A tyrosine on a target helix lies at the heart of this binding site, among hydrophobic side chains bordered by charged ones and the edge of a strand. The target is a RelE/ParE family toxin from a type II toxin-antitoxin system of Flavobacteriales, and the binder is a 68-residue minibinder that meets it with two helices.

Target sequence: MIEGNNPSYDIIWDHSAKEDLRLIFEFNKSKFSNEFAQKINIEIYEVVGNIVFLKQWQKDEILGEPYRRIVVRHYKVIYRISDNKTIRILMVFDVRQDPSKYKLE

Starting binder sequence: SEKEEKRRKKYQEEKNRLVKNYDQGKDLAIEILKEGGASQEEIQKFRATFDEKLQKALDKLEKKMEAQ

All structures and binding effects here are computed, not measured. Substituted residues always belong to the binder, and the partners they touch belong to the target.

## Design 1: Two glycines

Glu14 to Leu alters a contact with target Pro7, and Ile30 to Val a position without steady partners. Gly25 to Asn replaces a residue grazing Trp13 and Tyr45, and Gly36 to Ala one whose backbone hydrogen-bonds to Lys29. Once these are introduced, predicted binding becomes far weaker.

Leu14 keeps Pro7, Asn25 hydrogen-bonds to Trp13, and Ala36 adds packing on Phe25, while binder Arg17 stops packing on Asp10. These contacts do not explain the large loss.

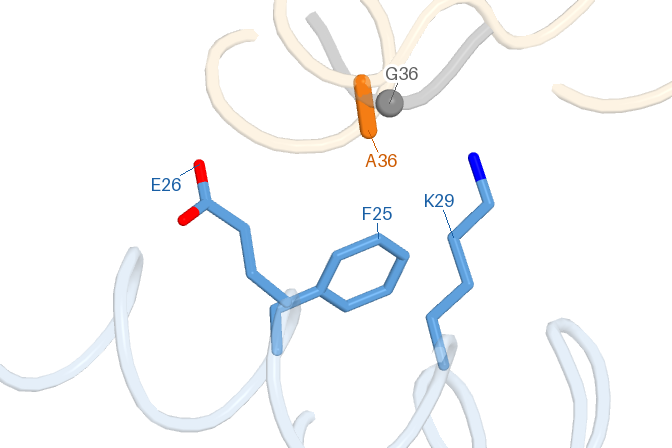
Gly36 to Ala, with the old residue gray, the new orange, and target Phe25, Glu26 and Lys29 blue. Each close-up shows one of several predicted models, with close polar atoms joined by dashes; some don't hold up in repeat predictions, and the text doesn't count them.

## Design 2: Same charges, different shapes

Glu35 to Asp and Lys53 to Arg alter salt bridges to target Arg22 and Glu46. Both old residues also pack against their partners, and Lys53 against Ile42. Carrying the pair, the binder is expected to attach far less firmly.

Both bridges survive, but Asp35 no longer packs on Arg22, nor Arg53 on Ile42. Conserving charge is apparently not enough.

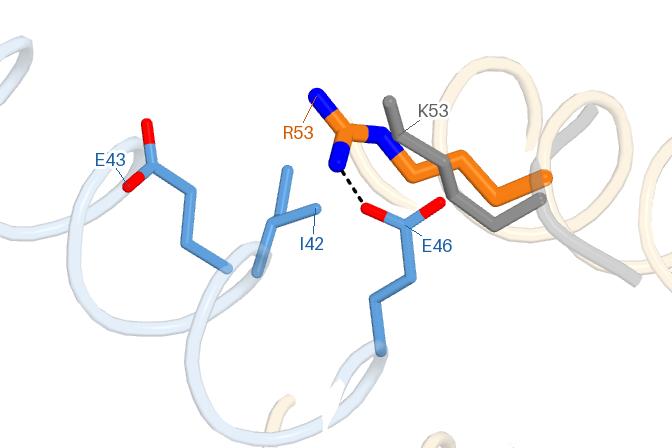
Lys53 to Arg beside target Ile42, Glu43 and Glu46.

## Design 3: Two glutamates

Glu31 to Asn replaces a salt-bridge partner of target Arg22, and Glu42 to Lys a hydrogen-bond partner of Asn34. The pair merits a look because it greatly impairs predicted binding.

Asn31 has no steady partner, Lys42 only brushes the target, and binder Ile32 loses Arg22. Loosening around that arginine may contribute.

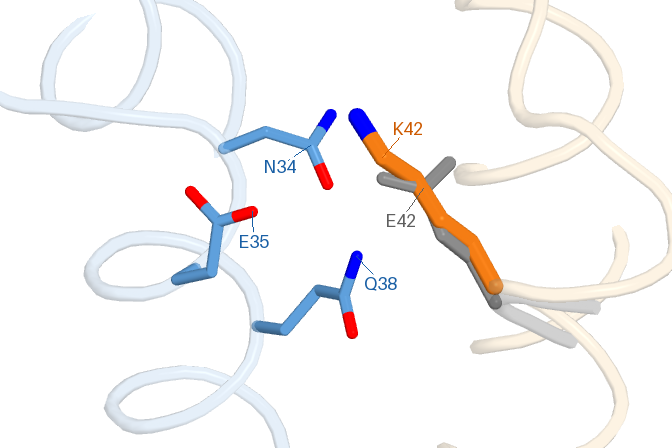
Glu42 to Lys beside target Asn34, Glu35 and Gln38.

## Design 4: Leucines on both helices

Leu28 to Met changes a residue nestled among target Trp13, Lys18, Leu21 and Tyr45. Glu14 to Met and Leu61 to Arg alter contacts with Pro7 and, for Leu61, Phe53, while Ala57 to Leu enlarges a residue skimming Asn50 and Phe53. In this mutant, modelled binding is greatly diminished.

No reliable binding arrangement emerges. Placing a charge at a hydrophobic contact is one possible cause.

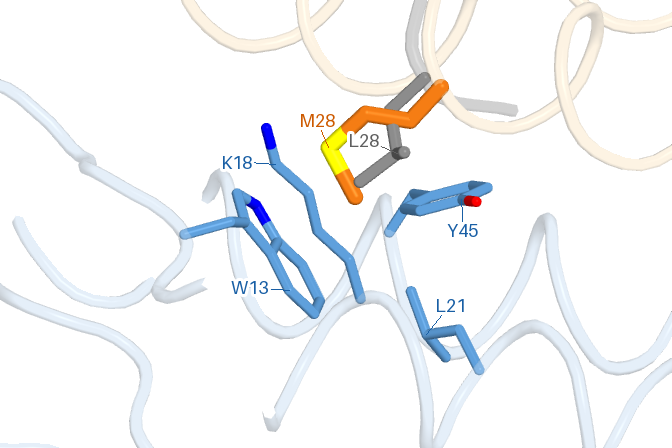
Leu28 to Met among target Trp13, Lys18, Leu21 and Tyr45.

## Design 5: A hydroxyl and a branch point

Tyr22 to Phe removes the hydroxyl from a residue that rests on target Gly49 and hydrogen-bonds to Asn50. Leu28 to Ile reshapes the contact with Trp13, Lys18, Leu21 and Tyr45. With both introduced, the design becomes a tighter predicted binder, and both are carried forward.

Phe22 keeps Gly49, and Ile28 gives up only Leu21. Binder Lys60 now hydrogen-bonds to Asn50 and Phe46 reaches Gln38, although Glu31 loses its salt bridge. The helices may seat better, but neither substitution can be credited alone.

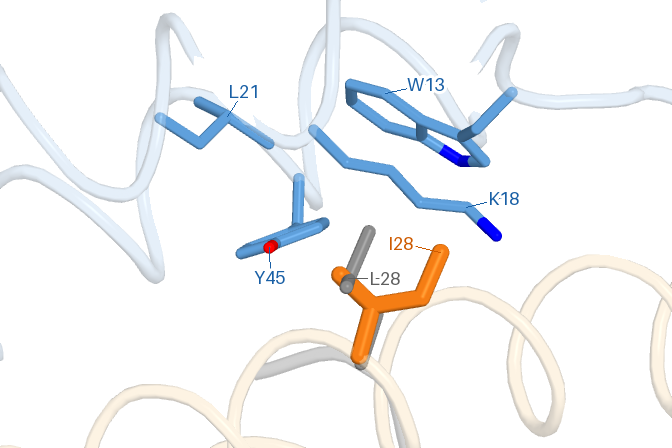
Leu28 to Ile among target Trp13, Lys18, Leu21 and Tyr45.

## Design 6: Strand edge and central patch

Asn21 to Lys replaces a residue that hydrogen-bonds to the backbone of target Tyr9 and Ile11. Ile32 to Val shortens a contact with Leu21, Arg22 and Phe25; Phe46 to Tyr alters one with Gln38 and Ile42; and Phe50 to Arg removes a ring from Tyr45. Carrying these, the binder is predicted to attach far less firmly than the best design so far.

Its placement is uncertain. Long cations probably substitute poorly for a compact amide and an aromatic ring.

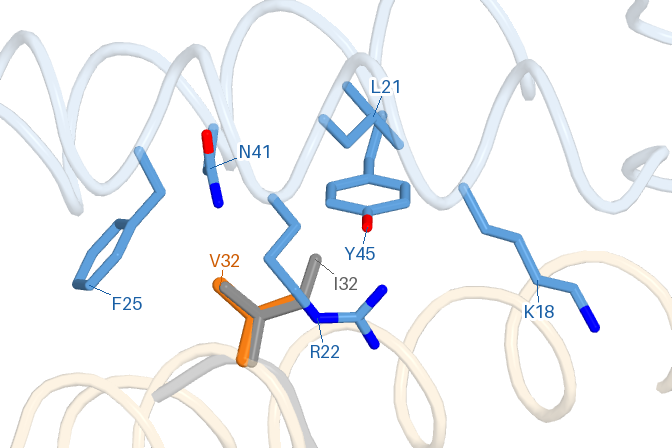
Ile32 to Val, laid onto the earlier pose, near target Leu21, Arg22 and Phe25.

## Design 7: Positions 14 and 60

Glu14 to Ile changes a residue touching target Pro7 and Ser8, and Lys60 to Arg one that hydrogen-bonds to Asn50 and lies against Phe53. The pair deserves attention because it impairs computed binding.

Ile14 retains only Pro7 and Arg60 only Phe53, so the missing Ser8 contact or Asn50 bond may be responsible.

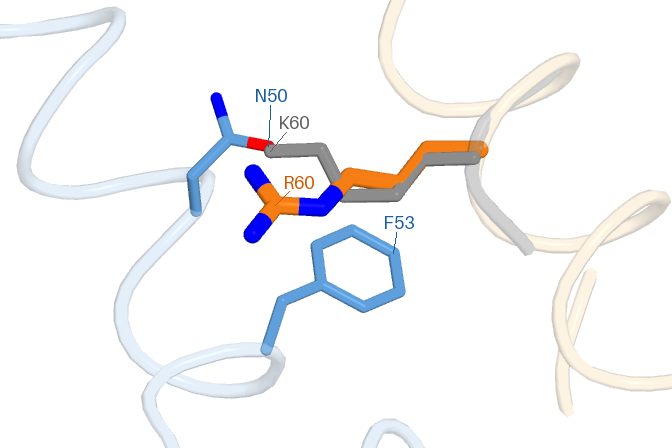
Lys60 to Arg beside target Asn50 and Phe53.

## Design 8: Redistributing bulk

Leu33 to Phe enlarges a contact with target Phe25 and Gln38, and Leu61 to Gln makes one with Pro7 and Phe53 polar. Glu31 to Gln alters a faint contact with Arg22, and Ala57 to Leu faint ones with Asn50 and Phe53. The mutant's predicted binding is sharply diminished.

Phe33 adds Asn41 and Leu57 settles against both neighbours, but Gln61 loses Pro7. Binder Glu35, Phe46 and Thr49 also lose packing, suggesting that added bulk disturbs the fit elsewhere.

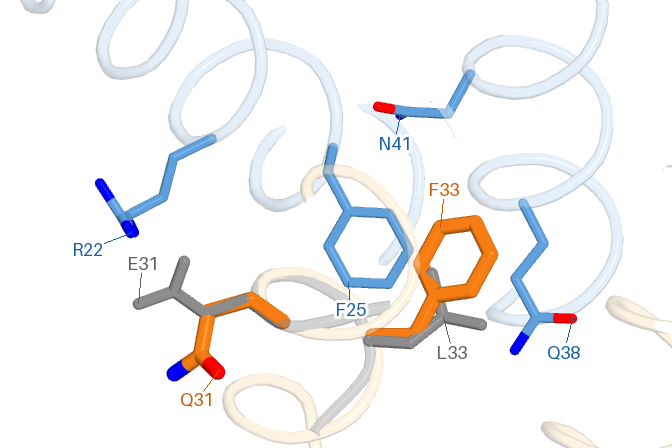
Leu33 to Phe and Glu31 to Gln near target Arg22, Phe25, Gln38 and Asn41.

## Design 9: Polarity along the first helix

Ile28 to Glu, Ala29 to Ser and Ile32 to Lys place polar groups where the binder covers target Trp13, Tyr45, Leu21 and Phe25. Glu14 to Phe changes the contact with Pro7 and Ser8. Once these are introduced, the design becomes a far weaker predicted binder.

It docks differently, with Lys32 forming a salt bridge to target Asp20. The original patch probably cannot accommodate buried charges.

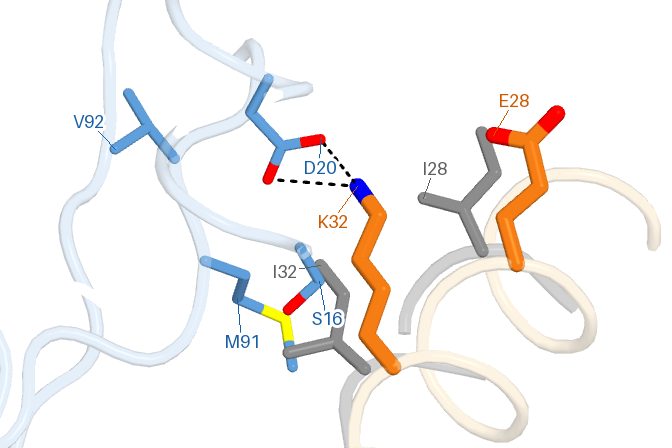
Ile32 to Lys and Ile28 to Glu near target Ser16, Asp20, Met91 and Val92, with the old binder laid onto the new pose.

## Design 10: Neutral replacements

Arg17 to Ser shortens a residue that lies along target Ser8, Tyr9 and Asp10 and forms a salt bridge with the last. Glu42 to Gln neutralizes one that grazes Asn34. Carrying both, the binder is expected to attach about as firmly, and neither is kept.

Ser17 hydrogen-bonds to the backbone of Tyr9 as well as Ser8, which may offset the lost bridge.

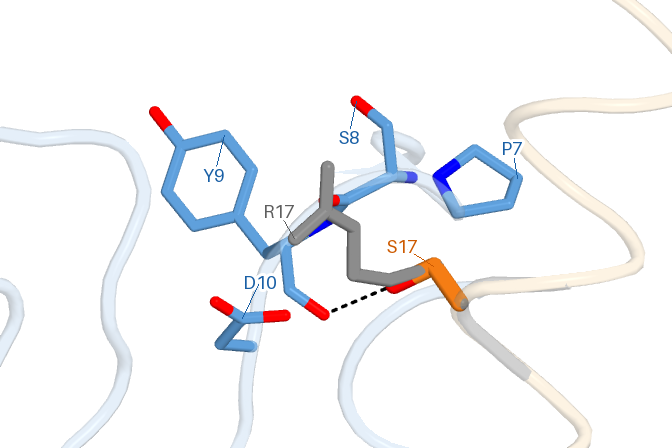
Arg17 to Ser beside target Pro7, Ser8, Tyr9 and Asp10.

## Design 11: Relocating a lysine

Gly25 to Lys adds a long side chain where the binder skims target Trp13 and Tyr45, and Lys60 to Gln replaces the partner of Asn50 and Phe53. The pair is instructive because it severely impairs modelled binding.

No dependable complex is found. Lysine may be too large for the space beside the target's rings.

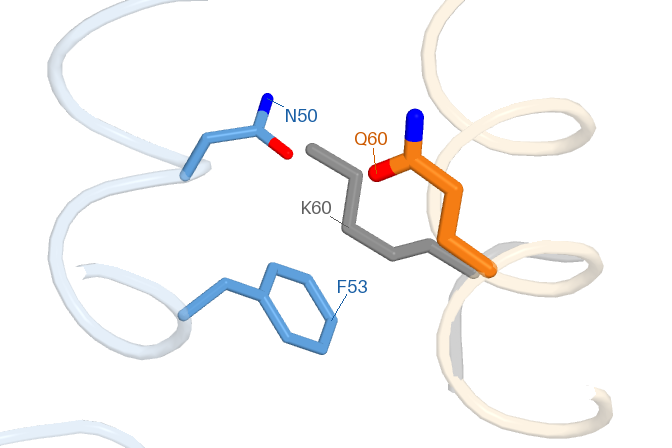
Lys60 to Gln, laid onto the earlier pose, beside target Asn50 and Phe53.

## Design 12: Neighbours at the tyrosine

Ile28 to Ala trims a contact with target Trp13, Lys18 and Tyr45, while Ala29 to Arg enlarges another with Tyr45. In this mutant, predicted binding is greatly diminished.

The binder cannot be placed with confidence. A cavity beside a crowded charge is a plausible reason.

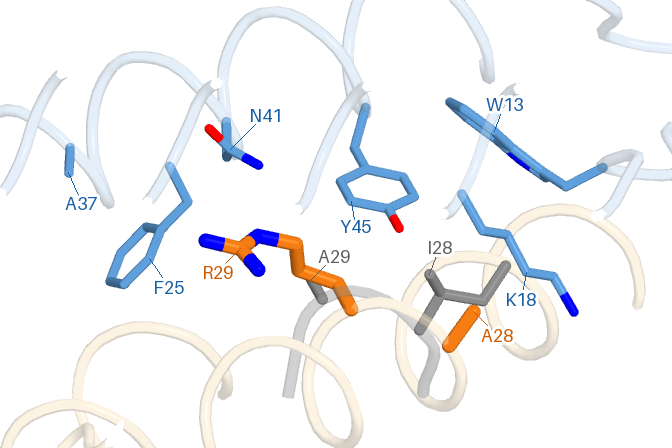
Ala29 to Arg and Ile28 to Ala near target Trp13, Lys18, Phe25 and Tyr45.

## Design 13: Small side chains

Gly25 to Ala adds a methyl near target Trp13 and Tyr45, and Glu35 to Asp shortens the partner of Arg22. Gly36 to Ser alters the residue bonded to Lys29, and Ala38 to Ser a loop position without steady contacts. Once these are introduced, predicted binding becomes tighter, and this is now the best design so far.

Ala25 packs on Tyr45, which Ile28 releases. Ser36 keeps its backbone bond and meets Phe25, Ser38 hydrogen-bonds to Asn34, and binder Lys45 gains a salt bridge to target Glu35. Small additions plausibly fill gaps without crowding. Asp35 keeps its bridge, but it also appears in Design 2 and need not be helping.

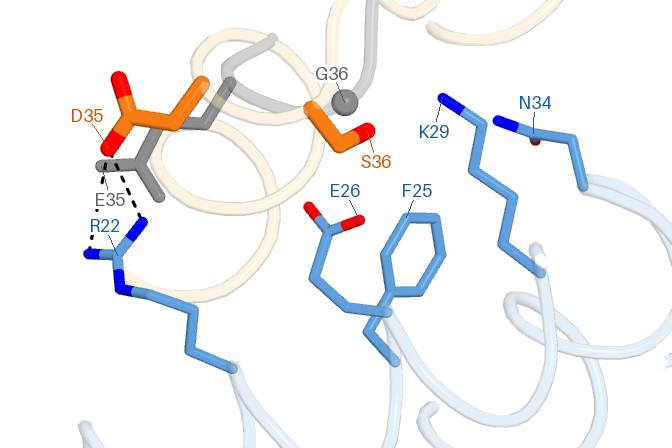
Gly36 to Ser and Glu35 to Asp near target Arg22, Phe25, Lys29 and Asn34.

## Design 14: An amide and a ring

Asn21 to Ala removes the amide bonded to the backbone of target Tyr9 and Ile11. Phe46 to Tyr adds a hydroxyl to the ring against Gln38 and Ile42. Carrying both, the binder is predicted to attach less firmly.

Ala21 only packs on Ile11, and binder Lys20 loses its bridge to Asp10. Tyr46 and binder Gln24 hydrogen-bond to target backbone, but apparently do not compensate.

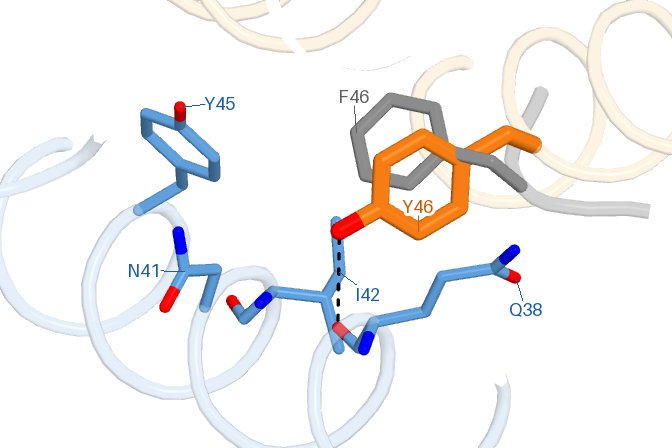
Phe46 to Tyr beside target Gln38, Asn41, Ile42 and Tyr45.

## Design 15: Exchanging rings and charges

Ile32 to Phe enlarges the contact with target Leu21, Arg22 and Phe25, and Phe50 to Lys takes a ring from Tyr45. Arg17 to His and Lys53 to Tyr replace the salt-bridge partners of Asp10 and Glu46. The set is notable because it greatly impairs computed binding.

No convincing arrangement results. Crowding, lost aromatic packing and lost charge pairing could each contribute.

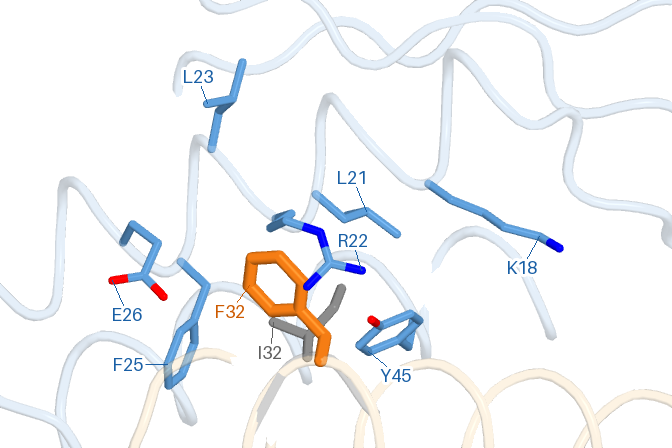
Ile32 to Phe, laid onto the earlier pose, near target Leu21, Arg22 and Phe25.

## Design 16: Around target Ile42

Leu33 to Ser alters packing on target Phe25 and Gln38, Phe46 to Met on Gln38 and Ile42, and Phe50 to Tyr on Tyr45. Lys53 to Glu reverses the charge facing Glu46. The mutant's expected binding is sharply diminished.

Tyr50 touches Ile42 and Tyr45, but Ser33 scarcely reaches the target and Met46 loses Ile42. Glu53 sits close to Glu46, where repulsion is likely, and binder Lys45 and Lys56 lose their salt bridges.

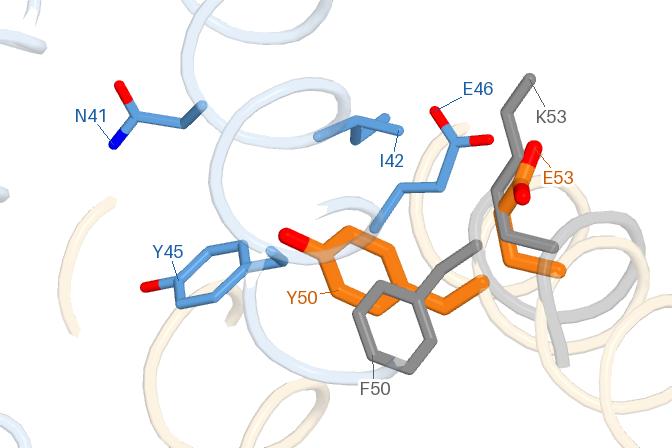
Lys53 to Glu and Phe50 to Tyr beside target Asn41, Ile42, Tyr45 and Glu46.

## Design 17: More rings, fewer lysines

Ala29 to Tyr enlarges a contact with target Tyr45, and Ser36 to Asp puts charge beside Phe25 and Lys29. Lys53 to Asn and Lys60 to Phe replace the partners of Glu46 and Asn50. With these introduced, the design becomes a far weaker predicted binder.

Its position is unresolved. As with arginine earlier, position 29 may lack room for the new side chain.

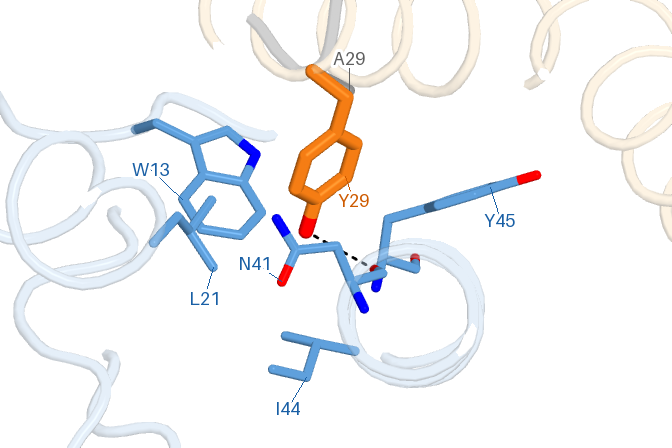
Ala29 to Tyr among target Trp13, Leu21, Asn41, Ile44 and Tyr45.

## Design 18: The charged rim

Arg17 to Gln, Asp35 to Tyr and Lys45 to His replace salt-bridge partners of target Asp10, Arg22 and Glu35. Ile28 to Tyr enlarges the contact with Trp13 and Lys18. Carrying these, the binder is expected to attach far less firmly.

The binder shifts: Gln17 reaches Val52 and Phe53, Tyr28 meets Tyr45, and Tyr35 hydrogen-bonds to Glu26. These gains probably cannot repay the lost bridges and the broken bond from binder Asn21 to Tyr9.

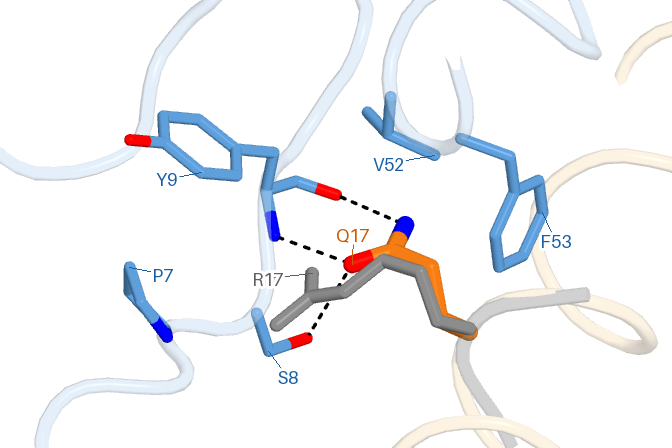
Arg17 to Gln near target Ser8, Tyr9, Val52 and Phe53, with the old binder laid onto the new pose.

## Design 19: Histidine and proline

Asn21 to His changes the residue bonded to the target strand, and Lys60 to Pro the partner of Asn50 and Phe53. Glu31 to Ile alters a faint contact with Arg22, and Glu42 to Asp contacts with Asn34 and Gln38. The set bears examining because it severely impairs predicted binding.

His21 leaves the strand for the backbone of Tyr45 and Gly49, and the other new residues have no steady partners. Losing the strand anchor probably matters, and proline may distort the second helix.

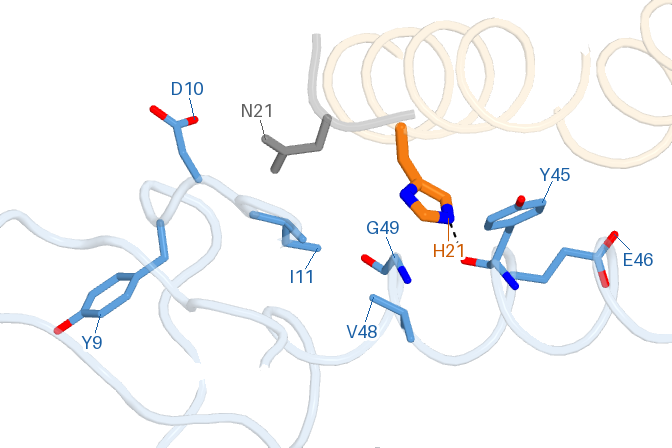
Asn21 to His near target Tyr9, Ile11, Tyr45, Val48 and Gly49.

## What the target asks of a binder

Design 13 is the best overall, with a confidently modelled interface and far better predicted binding than the start. It carries Tyr22 to Phe, Gly25 to Ala, Leu28 to Ile, Glu35 to Asp, Gly36 to Ser and Ala38 to Ser.

Final binder sequence: SEKEEKRRKKYQEEKNRLVKNFDQAKDIAIEILKDSGSSQEEIQKFRATFDEKLQKALDKLEKKMEAQ

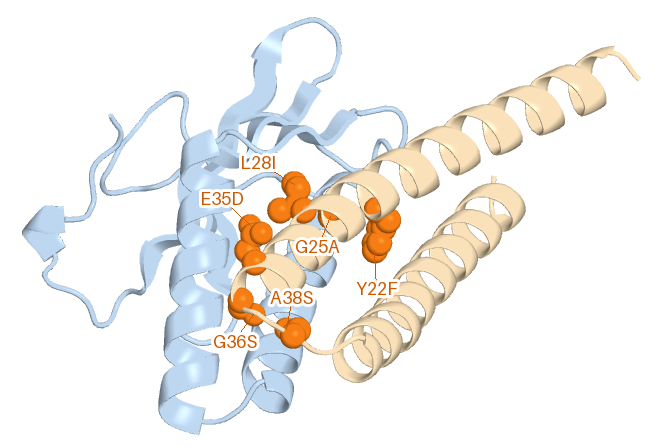
The final complex, with the target pale blue, the binder pale orange, and side chains that differ from the start as orange spheres.

Because substitutions come in groups, preferences at single positions are inferences. The predictions favor small residues at binder positions 25 and 29, with Phe50, against target Tyr45. Around them they favor hydrophobic packing from binder Phe22, Ile28, Ile32, Leu33, Phe46 and Leu61, and small polar residues at 36 and 38.

At the edges, they favor binder Asn21 on the target strand's backbone, Lys60 at Asn50, and complementary charges facing target Arg22, Glu35 and Glu46. Binder position 17 appears to accept serine as well as arginine. They disfavor designs that put bulk at 25 or 29, charge on the central hydrophobic face, an acid opposite Glu46, or proline within the second helix.